The target is a transposase IS200-like domain-containing protein from the Bacteroidota/Chlorobiota group.

Target sequence: MRIDREIFGLHLIIIPARNGRLPVSAAKELTTTTEHTALMFRFGFKAFHVCADHAHVLVTASAEDDIPAFINTLLERLREGIIVLGGPFRSFSWDEAVHVTLLPPWHVEILASFVRDQDHYHETYTLEQELDNVFRPNALEPPEEAREPRPAFSIGAAN

Starting minibinder sequence: MKKSEEKKKRKYKVHVPIDDFVDIEKFKNDKGEEDKEKIKKEMEKMAKIIEKVIEKFEKDNPDDGEEIEKLKGQYEELMEKLEELEQ

Backbone model:
Amino acid sequence: MRIDREIFGLHLIIIPARNGRLPVSAAKELTTTTEHTALMFRFGFKAFHVCADHAHVLVTASAEDDIPAFINTLLERLREGIIVLGGPFRSFSWDEAVHVTLLPPWHVEILASFVRDQDHYHETYTLEQELDNVFRPNALEPPEEAREPRPAFSIGAAN
Amino acid sequence: MKKSEEKKKRKYKVHVPIDDFVDIEKFKNDKGEEDKEKIKKEMEKMAKIIEKVIEKFEKDNPDDGEEIEKLKGQYEELMEKLEELEQ
């Protein structure tokens, strides 16, 4: 009996609360935490990158997987790993928004390259511009040089 | 309600890039022609995945109805494109 699992890509952008920073120097430990959490949930780890003001997570999952449980467990385990660093990270927390993109399986490796190349991408683009680009239909490719970004309605500005 | 329990409050901003799921150039046969049956099959698989994901996010985040309605709208868009392939 051959059973086909329907897998897809799951891409997360997670952001520190209150314009906080992430401990980029601990990226190796945070990557290990992410890999281990993916293994616990039987997700396929593909990529993880820590920037100063956000992080990217890319995994593969199936429709039977408990995606909210994975996200909540991952964010809590990352938070715990960050808080133990002390100093400015003692009160670390994540922003409540989690940006989630579902990807077809054939786009996963393309996005993994984008996630691994985040430092280069941010030589040109801010996080705000990145969030606008991710929600465009073809966000898997780097944006063209012709920029006219629309003002984003930020979640915190909706009042 | 109990004060000893911390409730995790997440606002999931979920996006499904429908145009990437229907990217016909990725599903060409050995002759470079569009393989409509393969495209239909993959779109049906994705529709089932999205439907199940909607159910899980609704169950976990019942107060986040606006984002769930956006995801349902994306599902409906996918179903419309699937119907177009059947014509």

Every structure and binding effect described here is computed, not measured.

## Variant 1: K56N

Q: The binder's K56, in helix 3, rests against target D65 and P68. In the model, does K56N tighten or loosen the complex?

A: Neither; the modelled complex is about as tight as before, so the starting design remains the reference, the best design so far. Asparagine keeps the contact with target P68 and hydrogen-bonds to the D65 backbone, while binder K52 loses its salt bridge to target E64. The gain and loss may cancel.

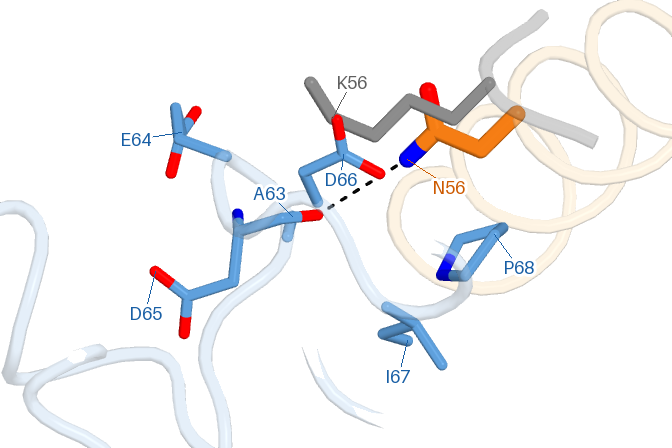
K56N beside target A63 through P68, with the old side chain gray, the new one orange and target residues blue. In every panel, a dashed line is a polar contact in that particular model; the text goes by what most predictions agree on, which may be fewer bonds.

## Variant 2: K45S

Q: K45, in the binder's helix 3, touches target E6. Does K45S improve recognition of the target?

A: No; predicted recognition is essentially unaffected, and the reference stays. Serine finds no lasting partner, and binder V14 and I49 lose touch with target V100 and E6, respectively. The lysine's contact seems to contribute little.

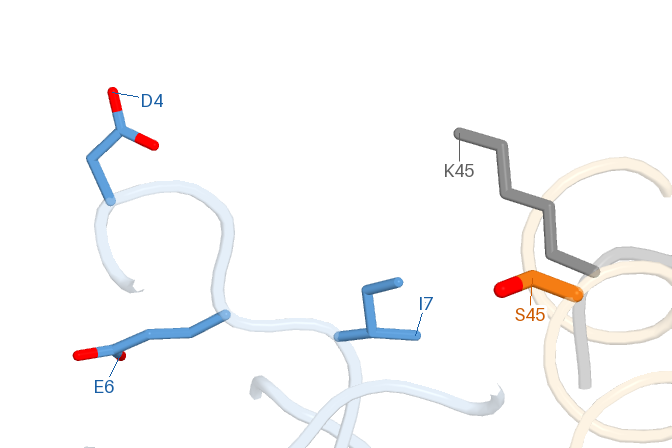
K45S with target D4, E6 and I7.

## Variant 3: K13R and D20L

Q: K13, in the binder's strand, makes backbone hydrogen bonds with target V98 and V100 and lies against H99. Binder D20, in helix 1, meets target P104 and H107. Do K13R and D20L hurt binding?

A: No, predicted binding is essentially unchanged, and neither swap is kept. Both positions hold their contacts, L20 adds a backbone hydrogen bond to target W106, and binder V53 reaches target F8. A neutral pair can still hide opposing effects.

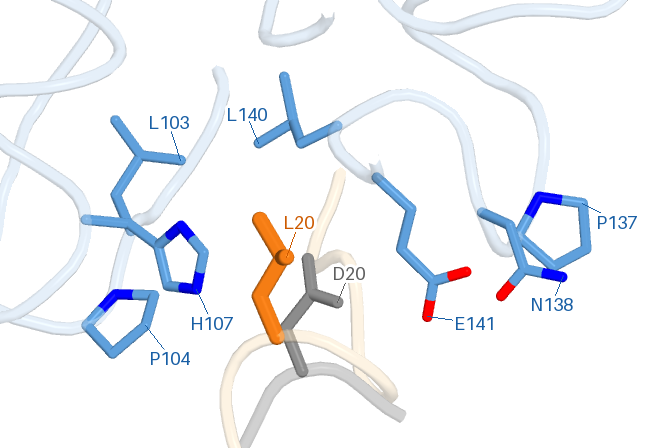
D20L near target L103, P104 and H107.

## Variant 4: K8R and I49V

Q: Binder K8 sits in a loop with no steady target contact, while I49, in helix 3, touches target E6, F8 and A63. Are K8R and I49V worth making?

A: Not for binding; no change is expected, and the reference stands. R8 only grazes target E76, S93 and W94. V49 gives up target E6 but keeps F8 and A63, suggesting that a smaller hydrophobic side chain is enough here.

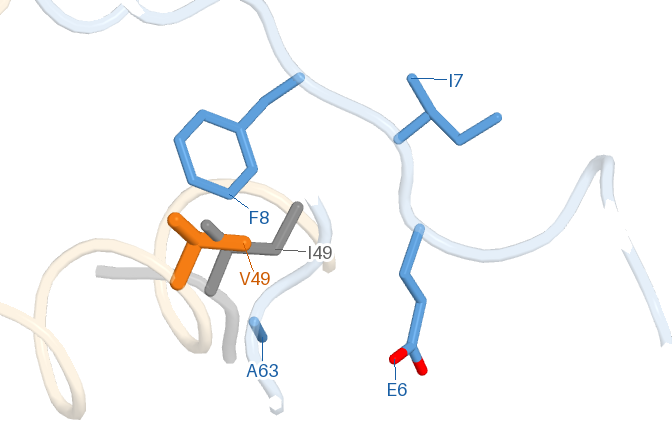
I49V with target E6, I7, F8 and A63.

## Variant 5: K8N

Q: The binder's loop residue K8 has no regular partner on the target. Does K8N tighten or loosen the modelled complex?

A: Neither; computed binding is about the same, and the swap is left behind. Asparagine just brushes target N72, and binder D60 sits near the similarly negative target D66. Position 8 is probably too peripheral to matter much.

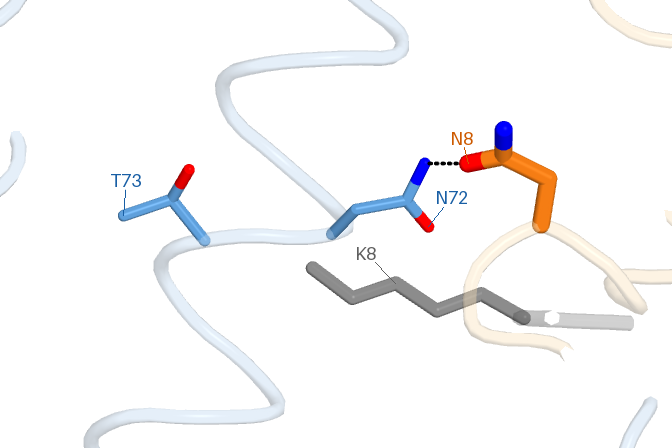
K8N with target N72 and T73.

## Variant 6: K13G and V14E

Q: In the binder's strand, K13 pairs with the backbone of target V98 and V100 and touches H99, while V14 leans on target V100. Do K13G and V14E improve recognition?

A: No, predicted recognition becomes far worse, and both are discarded. The binder cannot be placed reliably, so its new contacts are unknown. Glycine may make the strand too flexible, and glutamate may force a charge against a hydrophobic surface, but either swap or both could be responsible.

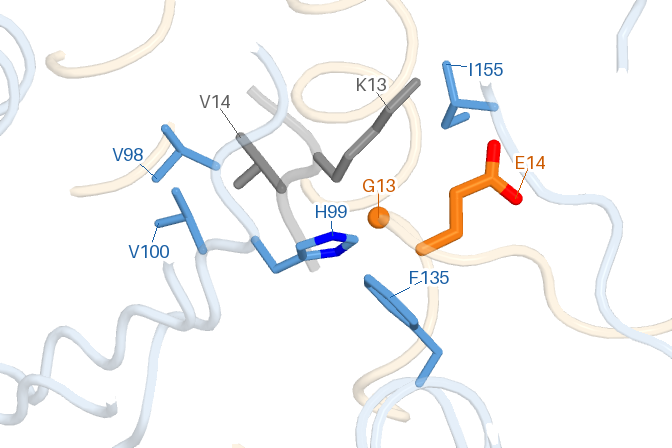
K13G and V14E laid onto the reference pose, near target V98, H99, V100 and F135.

## Variant 7: K11Y

Q: Binder K11, also in the strand, makes backbone hydrogen bonds to target E96 and V98 and lies against E96. Does K11Y hurt binding?

A: Yes, it is predicted to hurt, so lysine stays. Tyrosine preserves those contacts and adds target A97, but binder I49 and K56 lose target E6 and D65, respectively, and binder D60 approaches negative target D66. A positive side chain may suit acidic E96 better than an aromatic ring does.

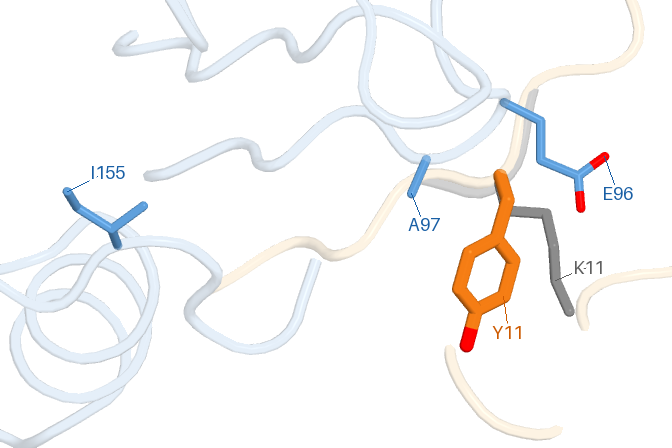
K11Y with target E96, A97 and I155.

## Variant 8: I49A

Q: The binder's I49 reaches from helix 3 to target E6, F8 and A63. Is trimming it with I49A worth it?

A: Not for binding; little change is predicted, and the reference keeps isoleucine. Alanine touches only target F8. With both valine and alanine tolerated, bulk at this position appears dispensable.

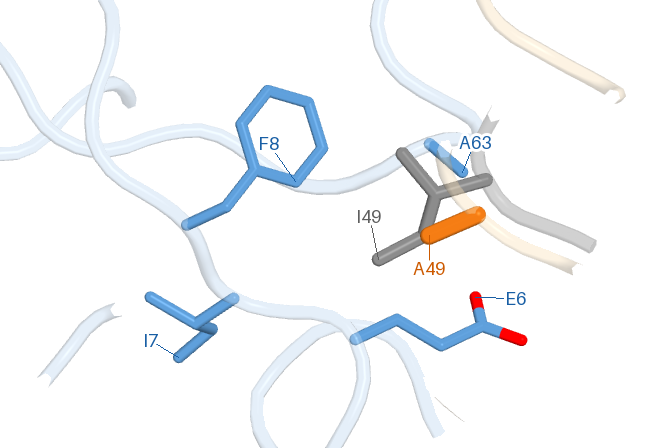
I49A with target E6, I7, F8 and A63.

## Variant 9: K13V and K26I

Q: Binder K13 pairs with target V98 and V100 and touches H99, while K26, in the binder's helix 2, rests on target W106. Do K13V and K26I tighten or loosen the complex?

A: Neither, according to the model, and the reference is unchanged. Both new residues retain the old contacts, and binder V53 picks up target F8. Valine generally suits strands, and isoleucine can plausibly replace lysine's hydrocarbon stem against a tryptophan ring.

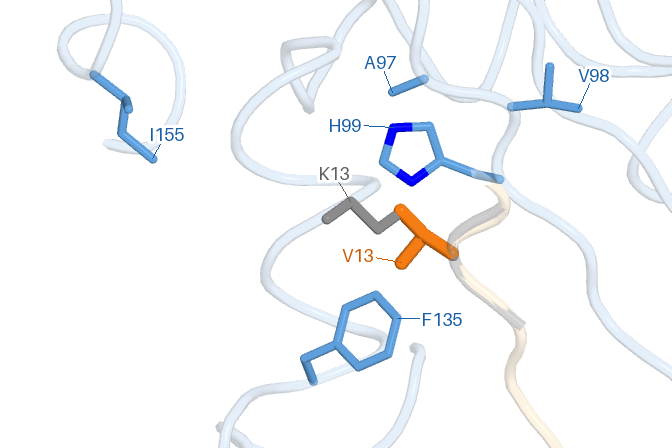
K13V near target A97, V98, H99 and F135.

## Variant 10: F57G

Q: F57, in the binder's helix 3, sits against target P68. Does F57G confer better recognition?

A: No, recognition is predicted to worsen, and F57 stays. The model yields no trustworthy arrangement of the complex. Glycine removes a ring well suited to lying against proline and also tends to destabilize helices, so either effect could explain the loss.

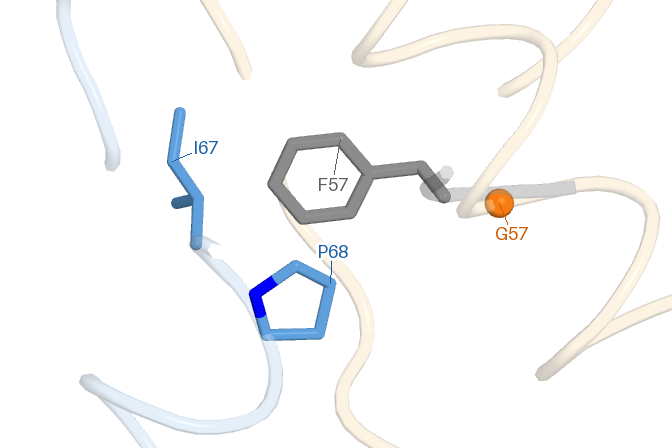
F57G laid onto the reference pose, with target I67 and P68.

## Variant 11: F21D and F27L

Q: Binder F21, in helix 1, covers target L102, L103 and P104. Binder F27, in helix 2, meets target W106. Do F21D and F27L hurt binding?

A: Yes, predicted binding suffers, and the pair is dropped. Neither new residue holds a steady contact. Binder D20 also loses target P104 and H107, although binder M46 gains target L102 and L103. This largely hydrophobic patch probably prefers aromatic rings, but the two swaps cannot be judged separately.

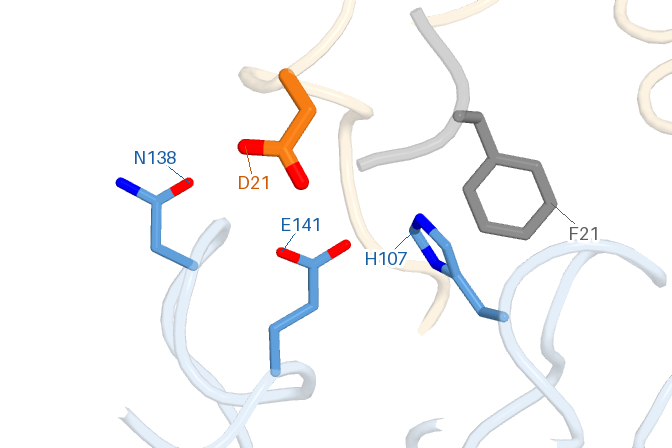
F21D with target H107, N138 and E141, the old binder laid onto the new pose.

## Variant 12: K31F

Q: K31, in the binder's helix 2, makes no lasting contact with the target. Is K31F worth a try?

A: Probably, yes. A gain in binding is predicted, and this variant becomes the reference. F31 has no steady target contact either. Elsewhere, binder M46 gains target W106 and binder V53 gains target F8 and I67, while binder V14, P17 and E42 lose target V100, T101 and W106, respectively. The ring may alter how the binder's helices settle together, though the contacts do not establish that.

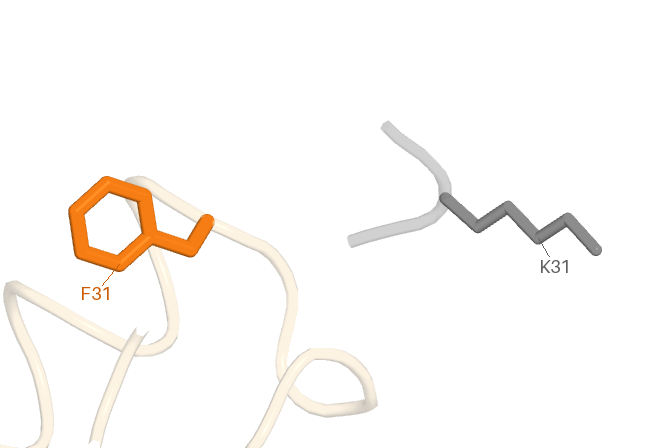
K31F, with the old binder laid onto the new pose and no target residue close enough to draw.

## Variant 13: K13R

Q: In the new reference, binder K13 touches target A97 and H99 and pairs with the V98 and V100 backbone. Does K13R alone tighten or loosen the complex?

A: It loosens the modelled complex and is not kept. Arginine retains the backbone bonds and H99 but loses A97, and the binder shifts. Binder V14, P17 and D20 gain contacts, yet D20, F21 and K26 lose target P104, L102 and W106, respectively. The same swap is tolerated alongside D20L in variant 3, so its cost seems to depend on the surrounding sequence.

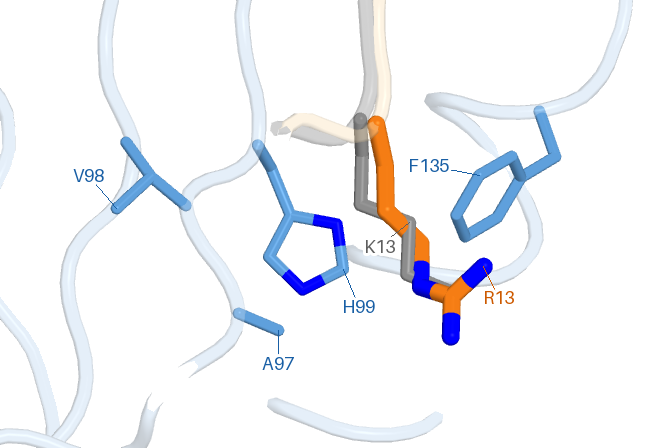
K13R with target A97, V98, H99 and F135.

## Variant 14: I39L

Q: Binder I39, in helix 3, has no steady partner on the target. Does I39L improve recognition?

A: No, computed recognition worsens, so isoleucine remains. Leucine makes no lasting target contact either. Binder I49 gains target A63, but binder D20, K26 and M46 lose target P104, W106 and P105, respectively. The different branching may disturb internal packing that positions the binder against this target loop.

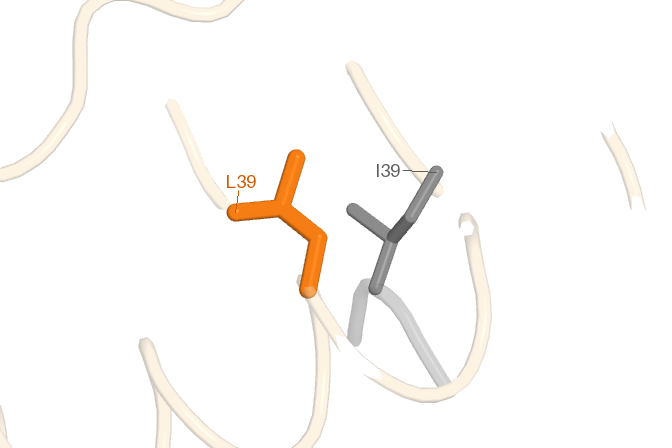
I39L, with no target residue near enough to show.

## Variant 15: D20L and E42Q

Q: Binder D20 touches target P104 and H107, while E42, in the binder's helix 3, only skims target W106. Do D20L and E42Q hurt binding?

A: Yes, binding is predicted to fall, and neither is adopted. L20 keeps both partners and Q42 settles against target W106, but the binder shifts and its K26, F27 and M46 all lose that tryptophan. Those losses may outweigh new contacts from binder P17 and I49, though neither swap can be singled out.

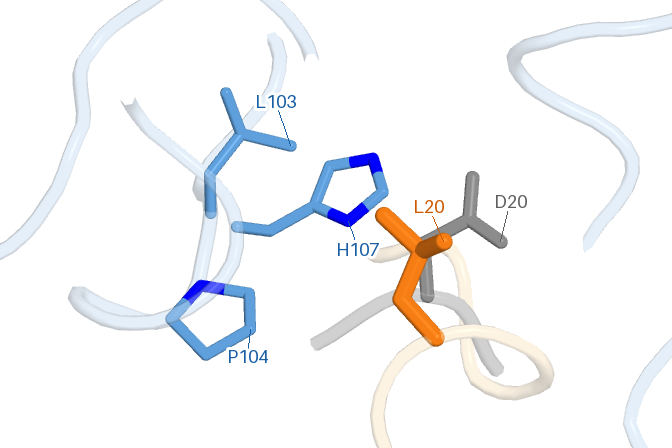
D20L with target L103, P104 and H107, the old binder laid onto the new pose.

## Variant 16: H15N and K48R

Q: H15, in the binder's strand, pairs with target V100 and L102, hydrogen-bonds to the V134 backbone and touches F135. Binder K48, in helix 3, has no steady target contact. Are H15N and K48R worth it?

A: Probably, yes. Predicted binding improves, and both enter the reference. N15 keeps the histidine's contacts and also nestles against target V134, while R48 remains without a regular partner. Binder V14 gains target V100 and L102, and binder P17 regains target T101. The smaller asparagine may let the strand sit more snugly, but a contribution from K48R cannot be excluded.

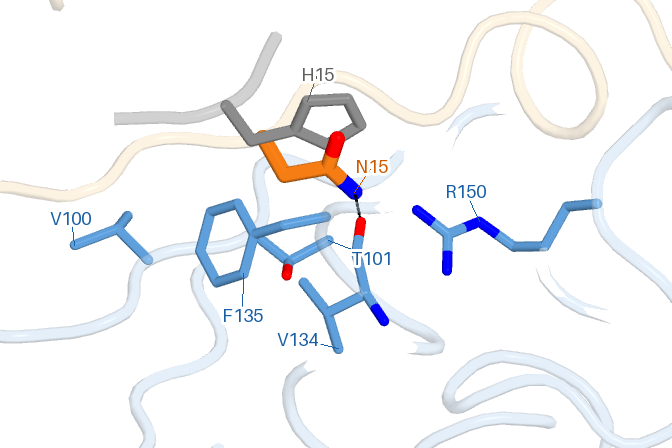
H15N near target V100, T101, V134 and F135.

## What the target wants

The best design carries H15N, K31F and K48R. It is predicted to bind far better than the start, with a confidently modelled interface.

Final sequence: MKKSEEKKKRKYKVNVPIDDFVDIEKFKNDFGEEDKEKIKKEMEKMARIIEKVIEKFEKDNPDDGEEIEKLKGQYEELMEKLEELEQ

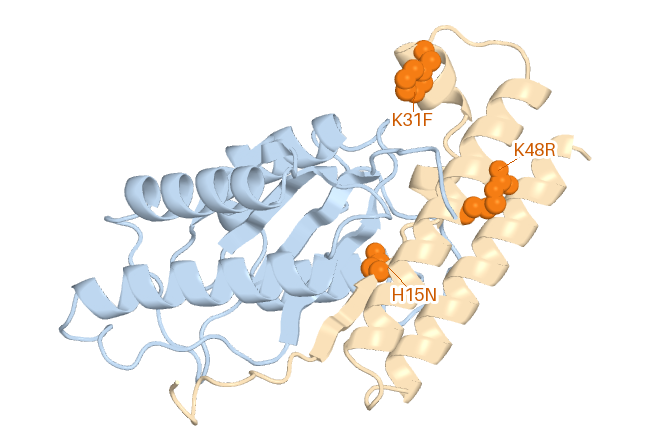
The final complex, with the target pale blue, the binder pale orange and side chains that differ from the start as orange spheres.

The predictions favor a binder strand whose positions 11, 13 and 15 pair with the target backbone from E96 to L102. Lysine suits 11, lysine or valine fits 13, and the best design has hydrophobic valine at 14 and compact, polar asparagine at 15.

They also favor hydrophobic cover from target L102 to W106. Binder F21 lies over target L102 through P104, while binder K26, F27, M43, M46 and, in the final complex, F31 gather around target W106. Along helix 3, binder V53 meets target F8, I67 and L102, and aromatic F57 meets target I67, I71 and V100. Binder positions 8, 45, 49 and 56 look more forgiving.

The models argue against glycine at binder position 57, tyrosine at 11, combining glycine and glutamate at 13 and 14, and removing the rings at 21 and 27 together. With F31 present, they also disfavor D20L with E42Q, and even the conservative K13R and I39L, each of which costs contacts with target W106.